Side-chain replacements in a minibinder against a TIGR03067 protein

The target is a TIGR03067 domain-containing protein from Planctomycetaceae, possibly a single domain of it.

Target sequence: MLLAALAGLLAISWPLEATETDLTRVTGTWSIDSATVDVHRTDVLPYKNYLVRIDGNIVRIEKPDSGLPVATFGLRLRPGRKLDDPIQFDLYDADNKHVYQGIYRLNGAQLELAVAPFGKTAVDDNRPKDFRPRAGQGITLVRLHWVRG

Starting binder sequence: MKSLKELLKEMKSADNEKEFRKAVKKLTKQIKKEVKEGNLKEVKKYLPAILFSLDFREIGFGSSPELEKDVEELRKLIKKYEKQ

Structure prediction before any mutation:
Amino acid sequence: MLLAALAGLLAISWPLEATETDLTRVTGTWSIDSATVDVHRTDVLPYKNYLVRIDGNIVRIEKPDSGLPVATFGLRLRPGRKLDDPIQFDLYDADNKHVYQGIYRLNGAQLELAVAPFGKTAVDDNRPKDFRPRAGQGITLVRLHWVRG
Amino acid sequence: MKSLKELLKEMKSADNEKEFRKAVKKLTKQIKKEVKEGNLKEVKKYLPAILFSLDFREIGFGSSPELEKDVEELRKLIKKYEKQ
Repeated sequence: MLLAALAGLLAISWPLEATETDLTRVTGTWSIDSATVDVHRTDVLPYKNYLVRIDGNIVRIEKPDSGLPVATFGLRLRPGRKLDDPIQFDLYDADNKHVYQGIYRLNGAQLELAVAPFGKTAVDDNRPKDFRPRAGQGITLVRLHWVRG
Repeated sequence: MKSLKELLKEMKSADNEKEFRKAVKKLTKQIKKEVKEGNLKEVKKYLPAILFSLDFREIGFGSSPELEKDVEELRKLIKKYEKQ
């Protein structure tokens, strides 16, 4: 019951704690370093240096110079089931009728997102499995760096 | 004829490829019309949001040749007028 039982209890409670901690860590302003999509028509999306403001349950994407908003999404973080699972998030659009399923990871001041295309319904089977580019899957991969809180 | 704002909302609300393509074609036509009428400054206000929604939402409808053609026509038009 010693360390093994404590590790088991920590593993059970870790997803809830990680979700709150991760929301705090992602809240703030990020700058896009690169954005790509895994469909053949456009390999690189022209959003380098766009700002991504994450504020509680909202994500705003803004042009870097003018601050002109170009998109707003609802945000919900979802804990992974295991400690090494990618942390999940969902973006909500169109009055919450459309859901984009994603995963993210933090590496110091760097944030990586993998976002699936939206489904016709909010079905959980579209979620990206990793951050590897794979042609034909329509996954959007975004790398960002921290700007400020 | 609907405004660019209304047509952008139509594209963002599309639930299937047919609706999305219809909105994309309407946006292409309306942008051309507004520019021909001398309204480039007003058109330019909407182009960043139209382009973002176009790029982000097209992915969800697959890659049919007809969709790709309609999307690329609008994308080229947006890029042309952003630079003017």

Every structure and outcome here is a computed prediction, and none comes from an experiment.

Problem: The starting binder is the reference against which a variant is judged. Its P48, in helix 3, rests against target K63, while L67, in helix 4, has no lasting target contact. What does P48T/L67V do?

Solution: Predicted binding is essentially unchanged, and the reference stays. T48 hydrogen-bonds to target K63 and lies against it, Y50 and V70, while V67 remains out of contact. Added contacts need not bring a net gain.

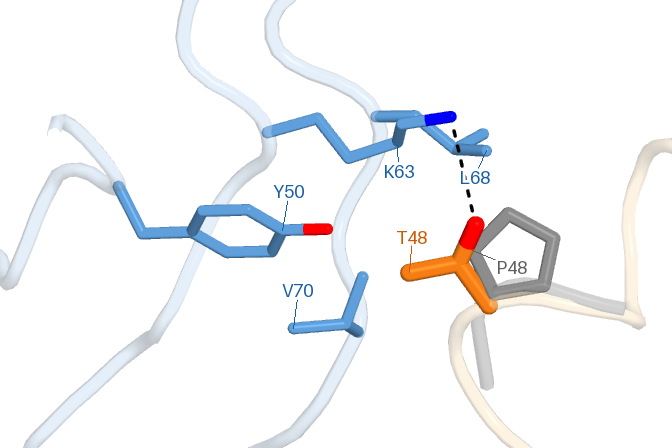
P48T is shown with target Y50, K63, L68 and V70, with the old side chain gray, the new one orange and target residues blue. Here and below, any dashes link polar atoms that lie close in one sampled model; the text follows the consensus of the predictions, so the two can differ.

Problem: Binder A49, in helix 3, sits against target V70, and binder E68, in helix 4, makes no consistent contact. How does A49Y/E68Y compare?

Solution: It comes out behind in the prediction, with no reliable placement on the target. Tyrosine may be too large for the space beside V70, though either replacement could be responsible.

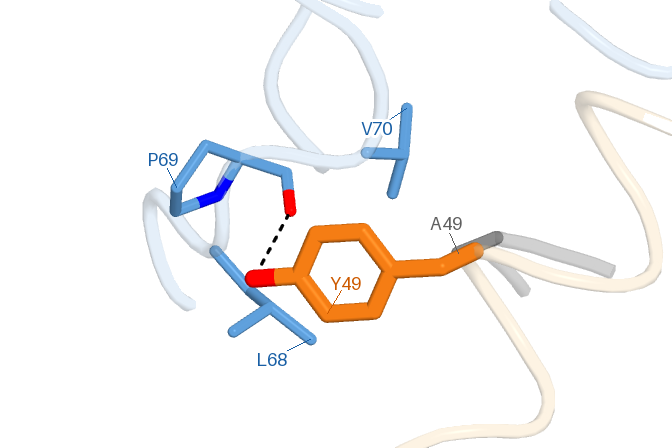
A49Y is shown with target L68, P69 and V70.

Problem: Binder D15, in a loop, hydrogen-bonds to target H98, and L51, in helix 3, only grazes target Y47. What follows from D15Q/L51Y?

Solution: Predicted binding is much weaker, and the model cannot settle on a bound arrangement. Removing the charge at 15 and adding bulk at 51 are both plausible causes.

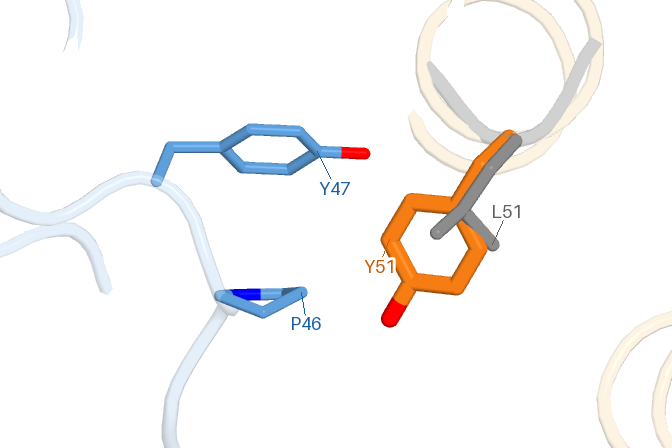
L51Y, laid onto the earlier design's pose, is shown with target P46 and Y47.

Problem: Binder R57, in helix 3, hydrogen-bonds to target H98 and Y100 and leans on F118. What is the effect of R57H?

Solution: The replacement is predicted to stabilize the complex, and this variant becomes the reference. H57 keeps the bond to Y100 but gives up arginine's other contacts. Elsewhere, binder K12 gains a salt bridge to target D93. A shorter side chain may let the neighboring parts of the binder settle more comfortably.

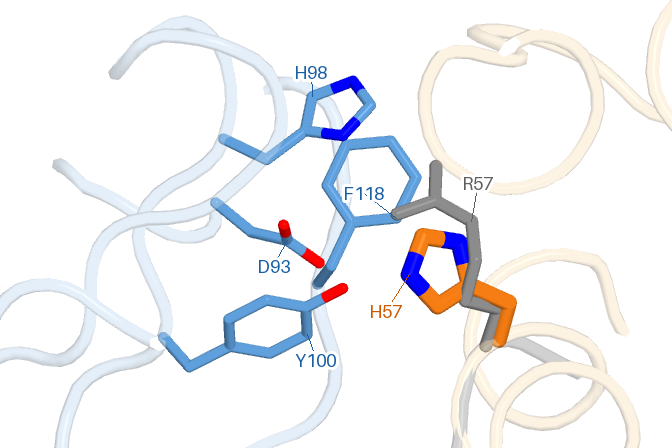
R57H is shown with target D93, H98, Y100 and F118.

Problem: In the new reference, binder D15 forms a salt bridge with target K97 as well as its bond to H98. Binder F56, in helix 3, lies against target F73 and Y100. How does D15P/F56Y fare?

Solution: By the model, it is far less likely to bind, and its position is uncertain. Proline removes the charge and restricts the loop, while tyrosine brings a hydroxyl to an aromatic contact. Either could be costly.

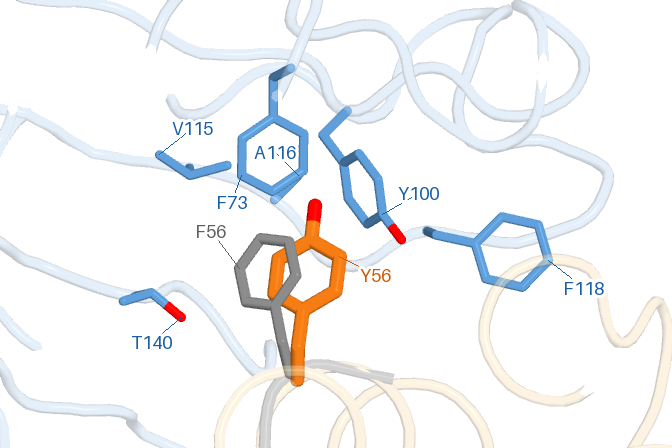
F56Y, laid onto the earlier design's pose, is shown with target F73, Y100, V115, A116, F118 and T140.

Problem: What happens with D15L alone, at the loop position that touches target K97 and H98?

Solution: Predicted binding is much weaker, with no dependable bound structure. Leucine is close to aspartate in size but its side chain forms neither salt bridges nor hydrogen bonds. This reference therefore seems to depend on the aspartate, which could also explain the earlier variants that replaced it.

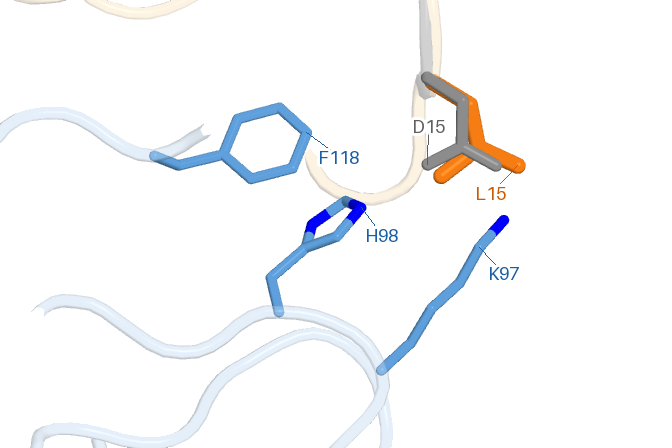
D15L, laid onto the earlier design's pose, is shown with target K97, H98 and F118.

Problem: Binder D55, in helix 3, rests on target Y47 and hydrogen-bonds to it. What does D15S/D55L do, changing both this residue and the partner of target K97 and H98?

Solution: The variant falls far behind in the prediction and cannot be placed with confidence. Serine is polar but short and uncharged, so it may be a poor substitute at 15. The effect of L55 cannot be separated from that.

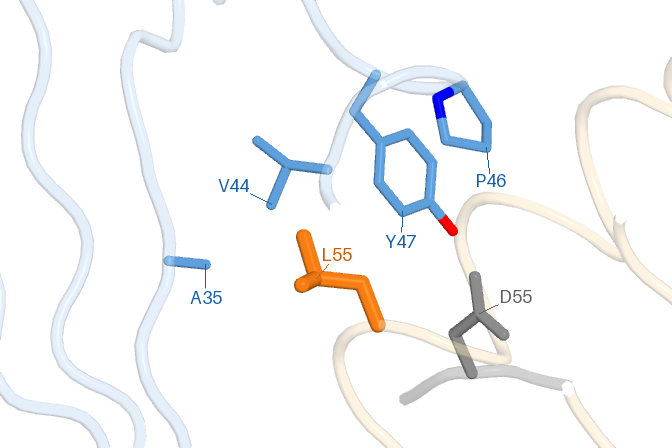
D55L is shown with target A35, V44, P46 and Y47.

Problem: Binder A14, in the loop, brushes target H98 and F118, and K45, in helix 3, brushes target L68. What comes of A14F/K45F?

Solution: The pair is predicted to destabilize the complex greatly, and no clear binding arrangement emerges. A light contact does not guarantee room for a ring, although crowding is only a guess here.

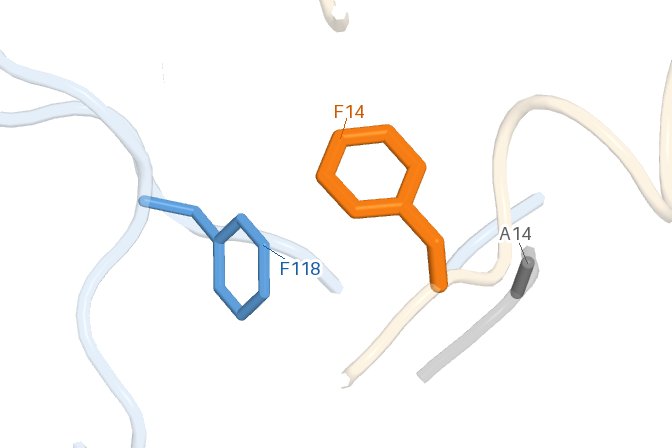
A14F is shown with target F118.

Problem: In helix 3, binder F52 nestles among target Y47, I61, V70, A71 and F73, while I59 meets target V37, P117 and G138. How does F52Y/I59A compare?

Solution: Predicted binding is far weaker, and the placement is unreliable. Tyrosine would put a hydroxyl into a largely nonpolar pocket, and alanine would remove much of the packing surface at 59. The variant does not tell us which matters more.

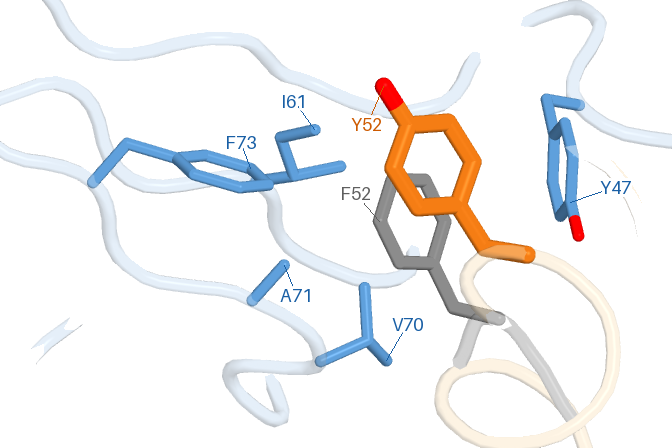
F52Y is shown with target Y47, I61, V70, A71 and F73.

Problem: What does A14Q/I59M do, given binder A14's faint contact with target H98 and F118 and binder I59's place against target V37, P117 and G138?

Solution: It comes out behind in the prediction. Q14 touches as lightly as alanine did, and M59 keeps target V37 and P117 while trading G138 for T140. Binder L51 and F52 gain backbone hydrogen bonds with target Y47, and F56 reaches target V115. However, binder S13 and D15 lose their links to target K97, which may outweigh those gains.

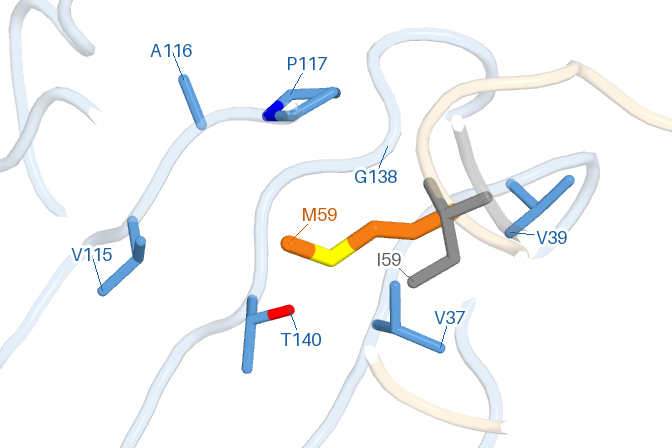
I59M is shown with target V37, V39, V115, A116, P117, G138 and T140.

Problem: Binder D55 both contacts target Y47 and hydrogen-bonds to it. What is the effect of D55F?

Solution: By the model, this variant is less likely to bind, and it has no well-defined position. Phenylalanine cannot make the side-chain hydrogen bond, and in this reference its ring may not find a place that compensates.

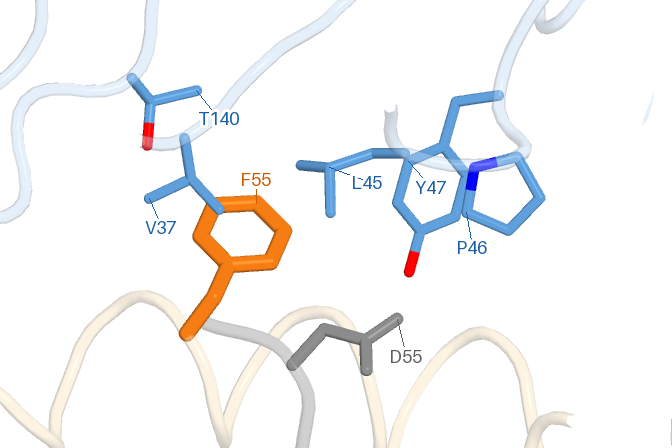
D55F is shown with target V37, L45, P46, Y47 and T140.

Problem: How does D55F/I59P fare, replacing both the binder's aspartate at target Y47 and its isoleucine at target V37, P117 and G138?

Solution: Predicted binding is stronger, and this becomes the reference. F55 lies against target V37 and L45, while P59 keeps P117 and G138. Binder P48 gains contact with target Y50 and a backbone hydrogen bond with Y47, and L51 meets target P46. Binder K12 loses its links to target D93 and H98, and D15 its bond to H98.

Since D55F alone fell behind, I59P makes the difference when F55 is present. Proline may free V37 for the ring or reshape the end of helix 3. Its effect without F55 is untested.

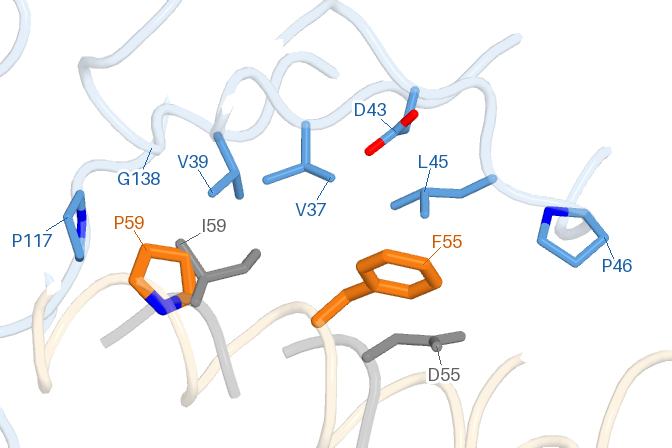
I59P and D55F are shown with target V37, V39, D43, L45, P46, P117 and G138.

Problem: Binder P59 sits on target P117 and G138, and its neighbor G60 just reaches target P117 and F118. What follows from P59M/G60W?

Solution: A large destabilization of the complex is predicted. W60 rests on P117, but M59 has no persistent target contact. The tryptophan may displace its neighbor, or the backbone may need proline and glycine to hold its shape here.

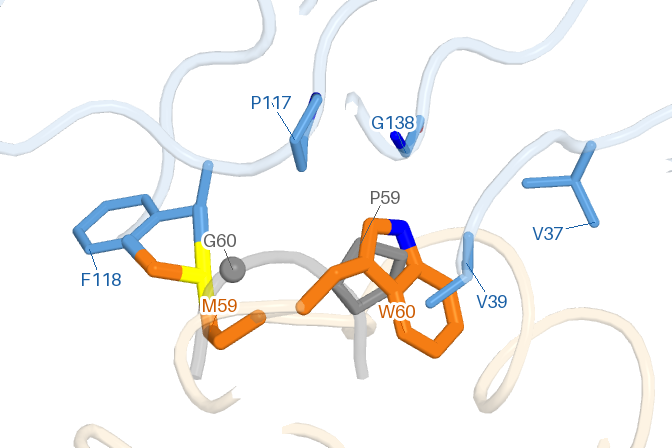
P59M and G60W are shown with target V37, V39, P117, F118 and G138.

Problem: Binder F56 now lies against target F73, Y100 and V115, with P59 on target P117 and G138. What does F56M/P59Q do?

Solution: It ends up far behind in the prediction. M56 retains only Y100, while Q59 keeps proline's partners and adds target V39. Binder F55 leaves target V37 for P46 and Y47, and H57 gains a hydrogen bond to target H98. Poorer filling of the aromatic site and the shift of F55 are both plausible causes.

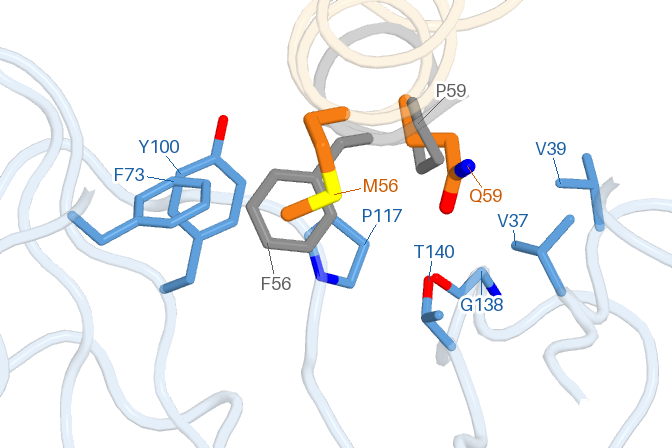
F56M and P59Q are shown with target V37, V39, F73, Y100, P117, G138 and T140.

Problem: Binder S13, in helix 1, hydrogen-bonds to target D95 and has a backbone hydrogen bond with K97. Binder K32, in helix 2, has no regular target contact. How does S13R/K32E compare?

Solution: The variant comes out ahead in the prediction and is the new reference. R13 lies against target D95, and E32 stays out of contact. Binder K12 gains a salt bridge to D95 and a backbone hydrogen bond with target N96, while D15 loses its salt bridge to K97. Positive charge probably suits this acidic loop, though an indirect contribution from E32 remains possible.

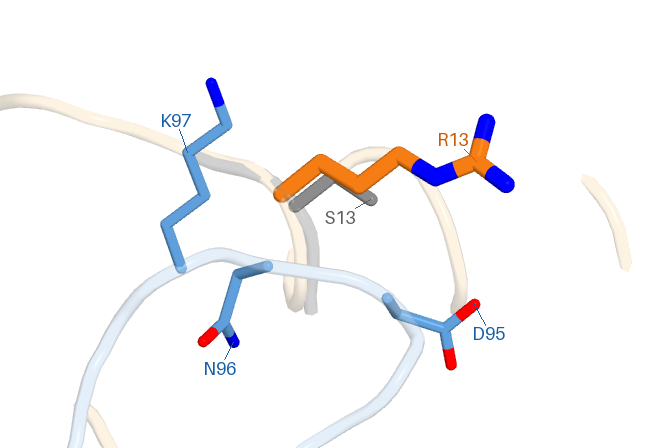
S13R is shown with target D95, N96 and K97.

Problem: Binder F61, at the end of helix 3, rests on target F118. What is the effect of F61Y?

Solution: Predicted binding is weaker. Y61 still meets F118, and binder R75 gains a salt bridge to target D43 while coming close to the like-charged target R41. These contacts offer no clear explanation, though the hydroxyl may be awkward to accommodate.

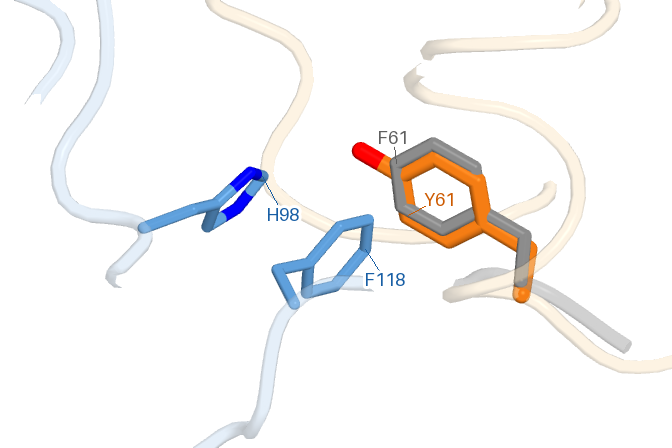
F61Y is shown with target H98 and F118.

Problem: Binder H57 rests on target Y100 and hydrogen-bonds to it, while S63, in a loop, skims target H40. What comes of H57L/S63K?

Solution: By the model, this variant is more likely to bind, and it becomes the reference. L57 only lightly touches target N96, Y100 and F118. Binder K63 lies against target G136 and hydrogen-bonds to its backbone, and P59 adds contact with target V39. Lysine's reach may supply a useful anchor and leucine may favor the helix, but neither is tested alone.

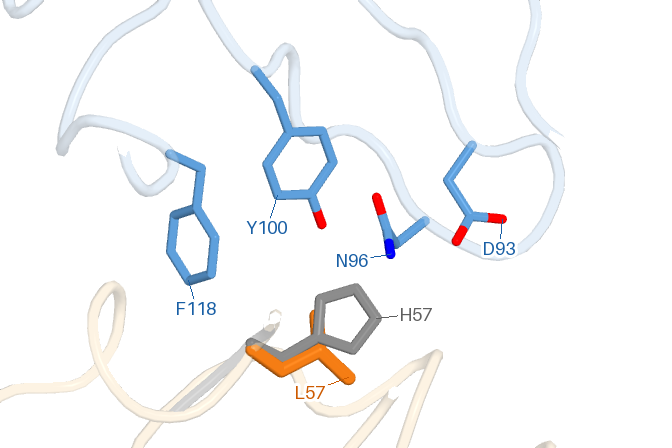
H57L is shown with target D93, N96, Y100 and F118.

This reference is the best design overall, carrying S13R/K32E/D55F/R57L/I59P/S63K relative to the start. Its predicted binding is much stronger than the starting binder's, and its interface is modelled with confidence.

Final binder sequence: MKSLKELLKEMKRADNEKEFRKAVKKLTKQIEKEVKEGNLKEVKKYLPAILFSLFFLEPGFGKSPELEKDVEELRKLIKKYEKQ

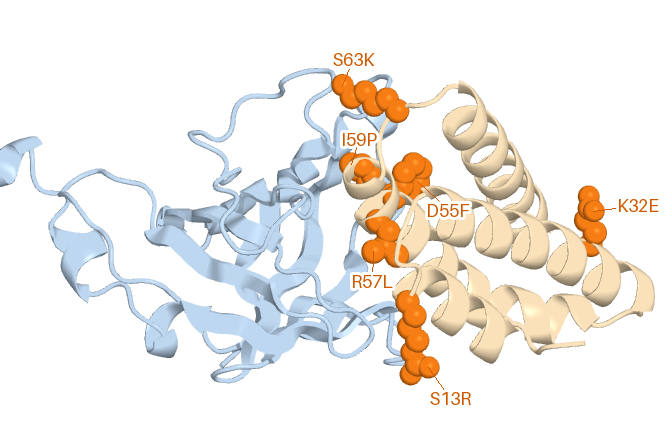
The final complex is shown with the target pale blue, the binder pale orange and side chains that differ from the start as orange spheres.

The predictions favor a nonpolar face on binder helix 3. F52 sits among target Y47, I61, V70, A71 and F73, F56 meets target F73, Y100 and V115, and F61 covers target F118. Binder P48, A49 and L51 extend this face to target Y50, V70 and P46. Phenylalanine at 55, against target V37 and L45, is favored in combination with compact proline at 59, against target V39, P117 and G138.

At the edges, the predictions favor long, positive side chains: binder K12 and R13 both end with salt bridges to target D95, and binder K63 reaches the backbone of target G136. Position 57 can do without a hydrogen bond.

They argue against tyrosine at binder position 61 and against leucine at 15 while the aspartate there engages target K97 and H98. With less certainty, because the replacements came in pairs, they also discourage changing F52 or F56, giving up P59 once F55 is present, and placing large rings at binder positions 14, 45, 49, 51, 60 or 68.